# Antibody variants against a DUF3144 protein

Our target is a DUF3144 domain-containing protein from Nitrososphaerota.

Target sequence: MNKEISDFIKNHIEMLVSQTKAYQPFIKTAFPAMNMADACMNLIAANAFSVFLSQYAMRMLSPTESDYMEFGTLIAQYVNKINEIFPK

Starting antibody Fv, numbered sequentially along each chain: VH: EVQLVQSGAEVKKPGASVKVSCKASGYTPPYNVTHWVRQAPGQGLEWIGGIVPFFDLKKYRQKFQGRVTMTADTSTSTVYMELSSLRSEDTAVYYCARFGSSKKKKSSIRGFEVWGQGTLVTVSS VL: DVQVTQSPSSLSASVGDRVTITCRSSQSLVYSDGINVLSWYLHKPGKAPQLLIYEASNRASGVPDRFSGSGSGTDFTLTISSLQPEDFATYYCMQSYSALRTFGQGTKVEIK

This is the structural model for those sequences.
């Protein structure tokens, strides 16, 4: 994954993590039985995935299989942060 | 590996339109880019534009802006390039192309590794 | 637009000759990760173009080691160390720094 794209995605994820408590009313209404940390992490991952795809698209580039794997690894780095915000 | 198969040769009169298809064999995610390149007789390669089907996002070379339209049918893994108001200088072989990938570098290859077979479009009176 | 210009426009050479083709860009092609986003192609009439070199210096899969690319910033070179009969073709550079890709005008390599 190109460094400029990965840096953009990291910055975007950090912004989403900073706003996680704004998601609670939506999560409680839509997914009342789901663990809050897990639901929040899934929402962050889905938003970040759309950003990942759009960063490639605006450059007329296609993500490779390794780019998808690197994106998954990048997302996983934030699981502990979210679990600290919403402890079980 | 993905193969790109294009529609057959076409003969058109000036002022008409032509629509060339490019079908990918196998799975193609809708966020993959397909590019179009042409070569007129005695001329070099010329990039026309590209399309990302998932975002319906298209970028065209300025000289083609207003005459070219790229579309996609993701259910058939097919993209199309339509060129309108044809002139004799639009006589060319039209190629669809995609960037490759390098498993060794685990990154996109910024180069057209995958090409369609080409479609000859002839514009004559 | 980012422009790329090749030199020479044509050349005559014999089998076994060392051939050098240059490509000059109107601006630096160094991407944010230090990679030079320039590629080289071989094109023969009636066939699709073939990728030879990507990112200035990397050989594409199946490309013989007689093909090499070098350069950075605005100045790039394709070298064929020992010309073979199948290497008589037209060669193109292409920049991918911009989302709007640009090919050089081409260099025709002809048999002497």
């Amino acid at each position: 994954m190109n460094k400029e794209i990965s840096d953009f995605i990291k910055n975007h994820i950090e912004m989403l993590v900073s706003q996680t408590k704004a998601y609670q009313p939506f999560i409680k209404t839509a997914f009342p039985a789901m663990n809050m940390a897990d639901a929040c992490m899934n929402l962050i991952a889905a938003n970040a995935f759309s950003v990942f795809l759009s960063q490639y698209a605006m450059r007329m580039l296609s993500p490779t299989e390794s780019d998808y794997m690197e994106f998954g690894t990048l997302i996983a780095q934030y699981v502990n942060k979210i679990n600290e915000i919403f402890p079980k | 590996e993905v193969q790109l198969v294009q529609s057959g040769a076409e003969v058109k009169k000036p002022g008409a339109s032509v629509k060339v298809s490019c079908k990918a064999s196998g799975y193609t995610p809708p966020y993959n880019v397909t590019h179009w390149v042409r070569q007129a007789p005695g001329q070099g390669l010329e990039w026309i534009g590209g399309i990302v089907p998932f975002f319906d996002l298209k970028k065209y070379r300025q000289k083609f802006q207003g005459r070219v339209t790229m579309t996609a049918d993701t259910s058939t893994s097919t993209v199309y390039m339509e060129l309108s108001s044809l002139r004799s200088e639009d006589t060319a072989v039209y190629y669809c192309a995609r960037f490759g990938s390098s498993k060794k570098k685990k990154s996109s290859i910024r180069g057209f590794e995958v090409w369609g077979q080409g479609t000859l479009v002839t514009v004559s009176s | 637009d980012v422009q790329v210009t090749q030199s020479p426009s044509s050349l005559s050479a014999s089998v076994g000759d060392r051939v050098t083709i240059t490509c000059r860009s109107s601006q630096s092609l160094v991407y944010s990760d230090g990679i030079n986003v320039l590629s080289w192609y071989l094109h023969k009439p009636g066939k699709a173009p073939q990728l030879l070199i990507y990112e200035a210096s990397n050989r594409a899969s199946g490309v013989p080691d007689r093909f090499s690319g070098s350069g950075s910033g605005t100045d790039f070179t394709l070298t064929i160390s020992s010309l073979q009969p199948e290497d008589f073709a037209t060669y193109y550079c292409m920049q991918s720094y911009s989302a709007l890709r640009t090919f050089g005008q081409g260099t025709k390599v002809e048999i002497k």

Every structure and binding change here is a computational prediction, not an observation.

## 1. Heavy-chain G50W

We begin in CDR-H2 with heavy-chain G50W, and predicted affinity decreases sharply from the start. Gly50 only grazes target Met60, and with tryptophan there, no reliable bound arrangement emerges. Perhaps glycine, having no side chain, leaves room that the target needs.

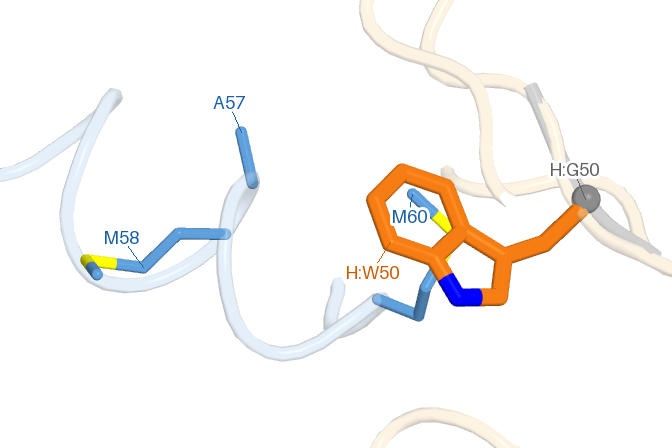
Heavy-chain G50W overlaid on the earlier pose, with the old residue gray, the new one orange, and target Ala57, Met58 and Met60 blue. The close-ups each come from a single predicted structure, whose polar contacts are dashed; only those that persist from model to model count as bonds in the text.

## 2. Heavy-chain S107D+S108Y

In CDR-H3, heavy-chain S107D+S108Y leaves predicted affinity about level. Where the serines merely brush the target, Asp107 hydrogen-bonds to target Thr64, and Tyr108 rests against target Leu61 and Thr64. However, heavy-chain Lys106 loses its packing against target Ser66, possibly offsetting the gains. We keep the starting design.

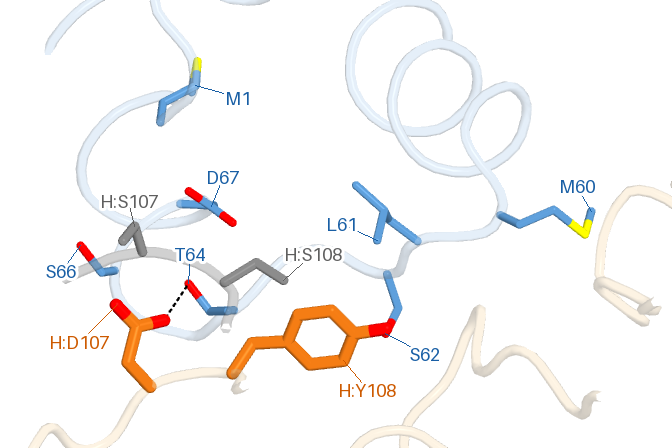
Heavy-chain S107D+S108Y with target Leu61, Thr64 and Ser66.

## 3. Heavy-chain F55D+K106E

Heavy-chain F55D+K106E is inferior by the score. Phe55 in CDR-H2 covers target helix residues Leu53, Ser54 and Ala57, while the Lys106 backbone hydrogen-bonds to target Ser66. Aspartate would probably suit that largely nonpolar helix patch poorly, but the variant's placement is uncertain and we cannot separate the substitutions.

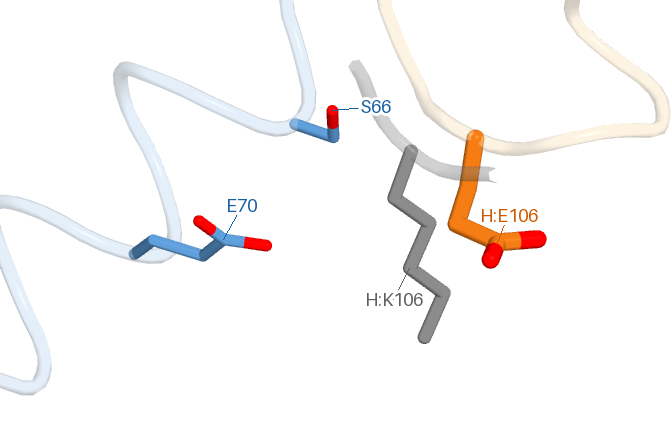
Heavy-chain K106E overlaid on the earlier pose, with target Ser66 and Glu70.

## 4. Heavy-chain G50Y

With heavy-chain G50Y, predicted affinity decreases steeply. Glycine's light touch on target Met60 gives way to a complex that cannot be modelled confidently. Like tryptophan, tyrosine may be too bulky here.

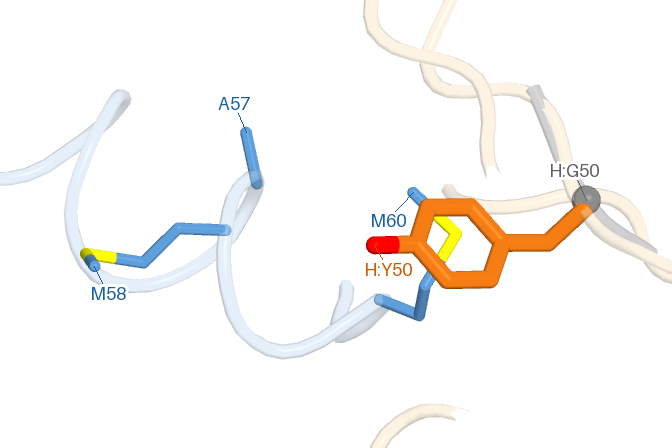
Heavy-chain G50Y overlaid on the earlier pose, with target Ala57, Met58 and Met60.

## 5. Heavy-chain G50M

What about a flexible side chain? Heavy-chain G50M is far inferior by the score, again without a dependable pose. That suggests the space beside target Met60 is too tight even for an unbranched chain.

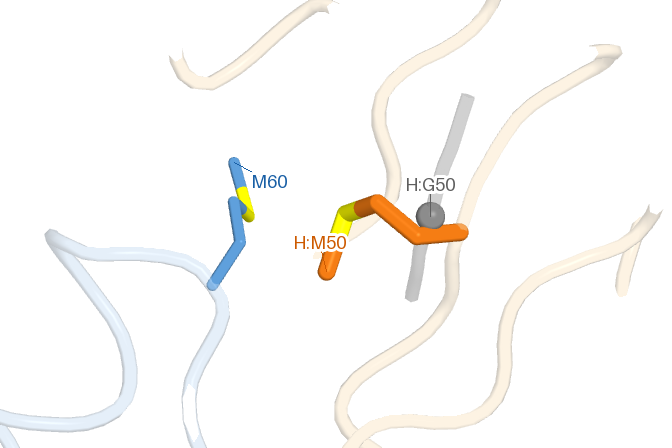
Heavy-chain G50M with target Met60.

## 6. Heavy-chain N32D

Moving to CDR-H1, heavy-chain N32D roughly ties with the start. Asn32 sits against target Ser62, whereas the similarly sized aspartate hardly reaches it, so this contact seems to matter little.

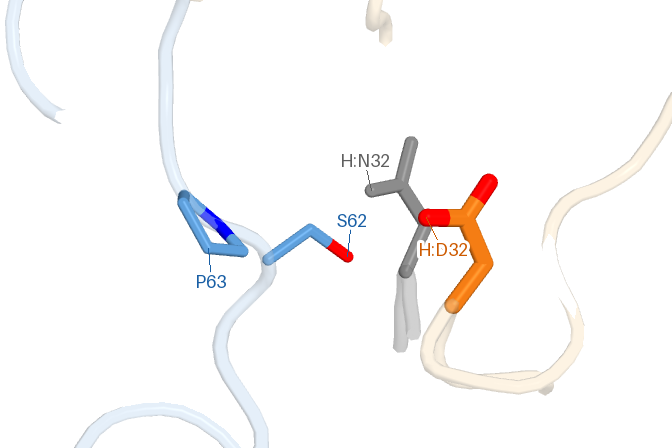
Heavy-chain N32D with target Ser62 and Pro63.

## 7. Heavy-chain V33N+G50Q

Next comes heavy-chain V33N+G50Q, and predicted affinity decreases greatly. Val33 normally nestles against target Met60 and Leu61, its backbone hydrogen-bonding to target Ser62. Asparagine makes a hydrophobic position polar, and glutamine may crowd the space at Gly50. Either could be responsible, and we have no trustworthy pose to consult.

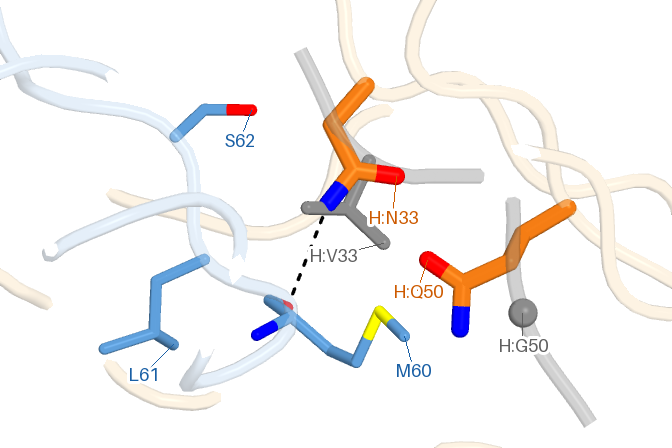
Heavy-chain V33N+G50Q with target Met60, Leu61 and Ser62.

## 8. Heavy-chain P29S

With heavy-chain P29S in CDR-H1, predicted affinity increases. Neither residue holds a consistent contact with the target, and heavy-chain Tyr31 even loses its packing against target Tyr68, so the contacts do not explain the gain. This becomes the best design so far.

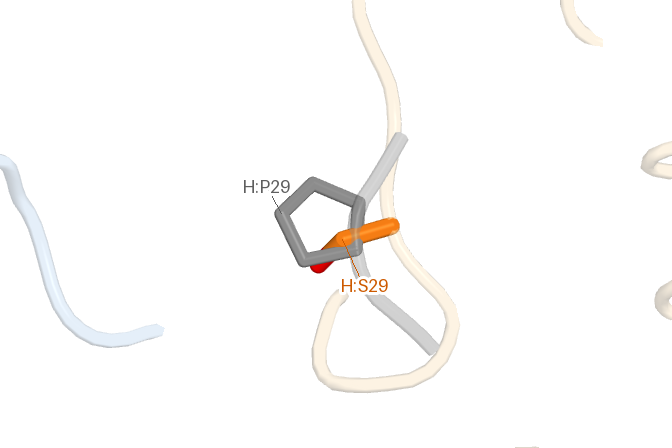
Heavy-chain P29S, with no target residue near enough to draw.

## 9. Light-chain Y31D

Now we cross to CDR-L1, where light-chain Y31D is superior by the score. Tyr31 leans on target Asn2, while the smaller aspartate only skims it. Nearby, light-chain Asp33 now packs against Asn2 and hydrogen-bonds to it and to the target's Lys3 backbone. Removing the ring may let the loop settle against the target's N-terminus. We carry this forward with P29S.

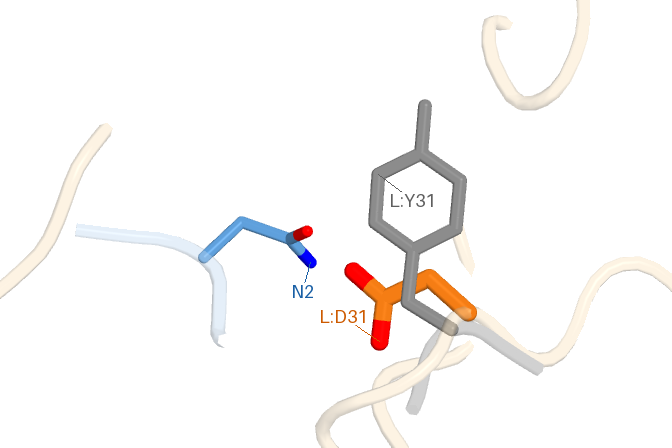
Light-chain Y31D with target Asn2.

## 10. Light-chain D33T

In the same loop, light-chain D33T is far inferior by the score to the best design so far. Threonine still touches target Asn2, but the hydrogen bonds to Asn2 and the Lys3 backbone disappear. The carboxylate, a good hydrogen-bond acceptor, appears to supply what packing alone cannot, so Asp33 stays.

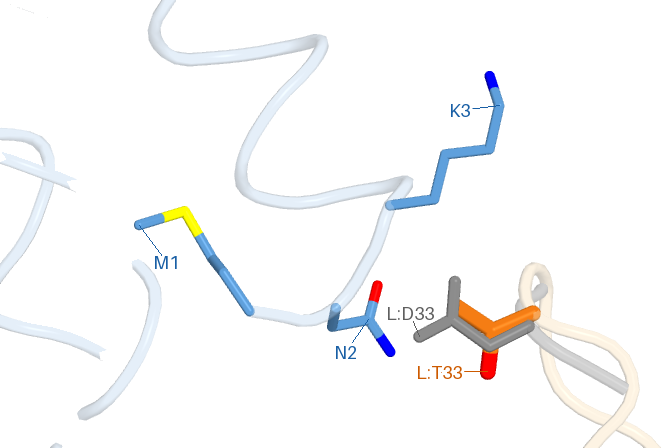
Light-chain D33T with target Met1, Asn2 and Lys3.

## 11. Heavy-chain Y31F

After heavy-chain Y31F, predicted affinity is essentially unchanged. Both rings lie against target Leu53, suggesting that the hydroxyl adds little to this hydrophobic contact. We retain tyrosine.

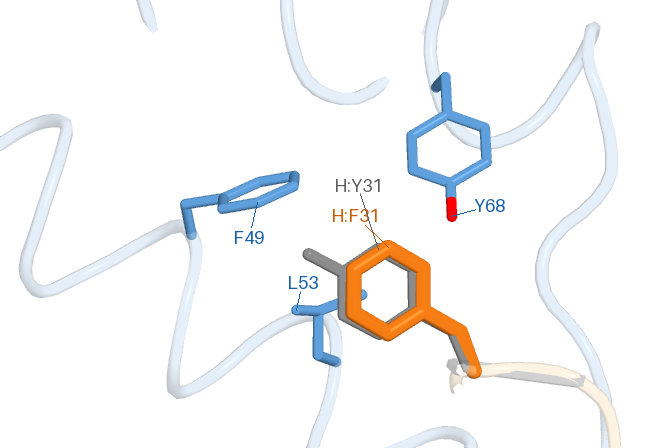
Heavy-chain Y31F with target Phe49, Leu53 and Tyr68.

## 12. Heavy-chain F99P+R110H

Back in CDR-H3, we have heavy-chain F99P+R110H, and predicted affinity increases. Proline gives up Phe99's contact with target Leu61, while His110 packs there as arginine does. Heavy-chain Ile109 now meets Leu61 too, and heavy-chain His35 regains its starting contacts, packing against target Met60 and hydrogen-bonding to its backbone. Light-chain Ser32 loses a hydrogen bond to the target's Glu4 backbone.

The heavy chain may now fit this target loop better, though we cannot credit either substitution alone. Both join the best design so far.

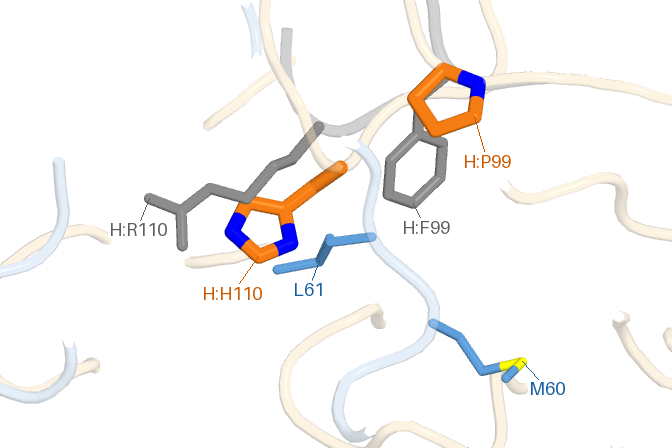
Heavy-chain F99P+R110H with target Met60 and Leu61.

## 13. Heavy-chain V33A

Heavy-chain V33A is inferior by the score. Alanine preserves valine's contacts with target Met60, Leu61 and Ser62, but the surroundings shift. Heavy-chain Asn32, Val52 and Pro99 gain contacts on that loop, heavy-chain Ile109 leaves target Leu61 and Thr64, and light-chain Ser32 loses a hydrogen bond to target Asn2. Valine probably fills this hydrophobic spot better, and it stays.

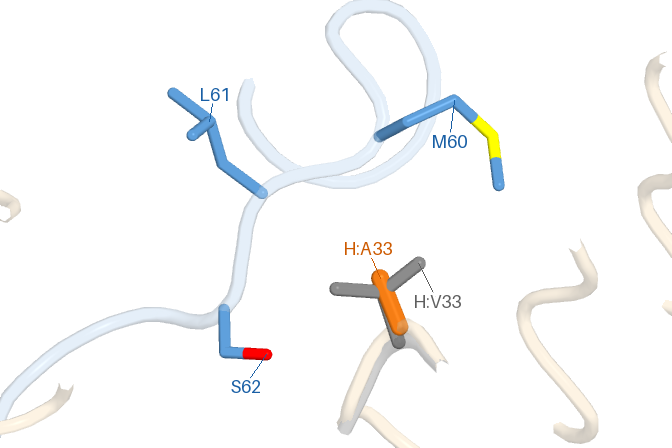
Heavy-chain V33A with target Met60, Leu61 and Ser62.

## 14. Heavy-chain L57D

With heavy-chain L57D in CDR-H2, predicted affinity decreases sharply. Leucine rests on target Ala57, and aspartate contacts both that residue and target Met60. Why doesn't the extra contact help? Most likely, a charge pays to shed water beside nonpolar groups that offer nothing in return.

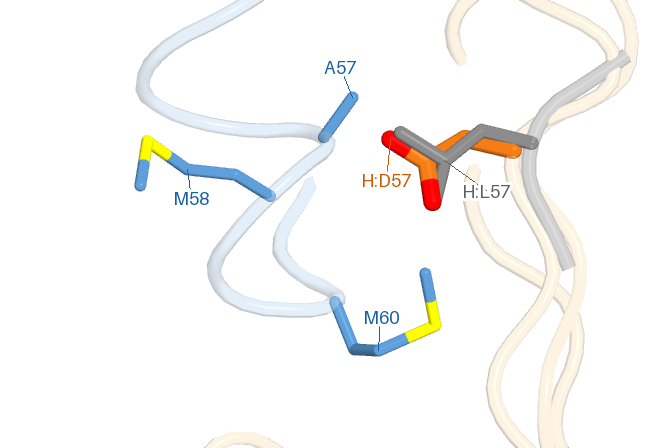
Heavy-chain L57D with target Ala57, Met58 and Met60.

## 15. Heavy-chain G50M + light-chain R101H

Heavy-chain G50M + light-chain R101H is far inferior by the score, and its pose is unresolved. Gly50 borders target Met60, while Arg101 in CDR-L3 packs against Met60 and hydrogen-bonds to the target backbone at Arg59 and Met60. Histidine may be too short for that job. However, G50M alone is already very costly in trial 5, so the effect of R101H remains unknown.

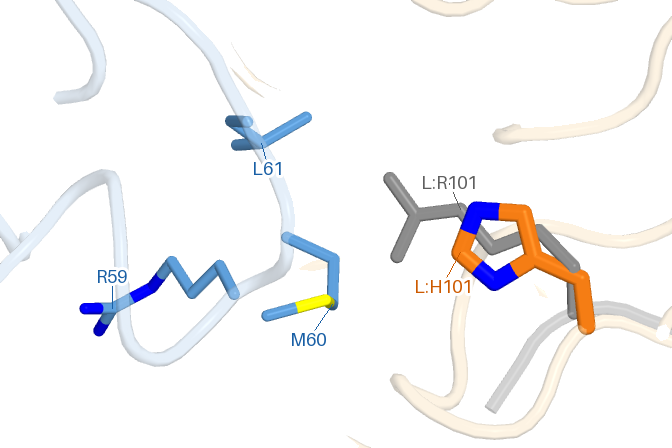
Light-chain R101H overlaid on the earlier pose, with target Arg59, Met60 and Leu61.

## 16. Heavy-chain K103S

Heavy-chain K103S in CDR-H3 leaves predicted affinity about the same. Lysine lies against target Glu65, which serine scarcely reaches. Despite the opposite charges, that lysine–glutamate pairing seems to contribute little. The substitution is not carried forward.

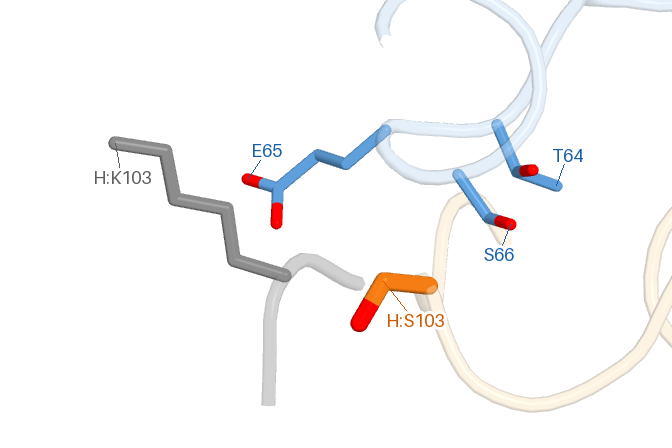
Heavy-chain K103S, with the earlier binder overlaid on the new pose beside target Thr64, Glu65 and Ser66.

## The resulting design and what the target wants

The overall best design comes from trial 12 and combines heavy-chain P29S+F99P+R110H with light-chain Y31D. It is far superior to the start by the score, and its interface is predicted with confidence.

Final sequence: VH: EVQLVQSGAEVKKPGASVKVSCKASGYTSPYNVTHWVRQAPGQGLEWIGGIVPFFDLKKYRQKFQGRVTMTADTSTSTVYMELSSLRSEDTAVYYCARPGSSKKKKSSIHGFEVWGQGTLVTVSS VL: DVQVTQSPSSLSASVGDRVTITCRSSQSLVDSDGINVLSWYLHKPGKAPQLLIYEASNRASGVPDRFSGSGSGTDFTLTISSLQPEDFATYYCMQSYSALRTFGQGTKVEIK

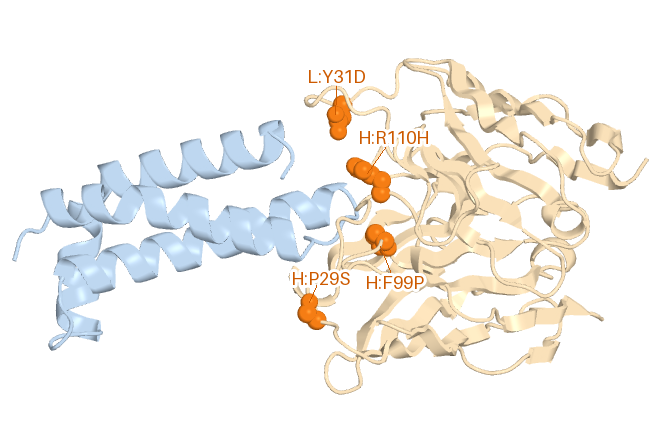
The final complex, with the target pale blue, the binder pale orange, and side chains that differ from the start as orange spheres.

So what do the predictions favor? At the target's Met60–Leu61 loop, they favor close hydrophobic packing supported by hydrogen bonds to its backbone. Heavy-chain position 33 does better with valine than alanine, and heavy-chain position 50 does best with glycine among the residues tried. Heavy-chain His35 and light-chain Arg101 supply those hydrogen bonds, though neither is tested alone. Heavy-chain Pro99 and His110 are favored as a pair, with Ile109 and His110 against target Leu61.

Along the target helix from Phe49 to Ala57, the predictions favor nonpolar cover: an aromatic ring at heavy-chain position 31, heavy-chain Leu57 and probably heavy-chain Phe55. At the target's N-terminus they favor polar partners, with aspartates at light-chain positions 31 and 33, the latter making the hydrogen bonds. Serine is also preferred to proline at heavy-chain position 29, without any lasting target contact.

By these predictions, we should avoid bulk at heavy-chain position 50, negative charge beside target Ala57 and Met60, and losing the hydrogen bonds from light-chain Asp33.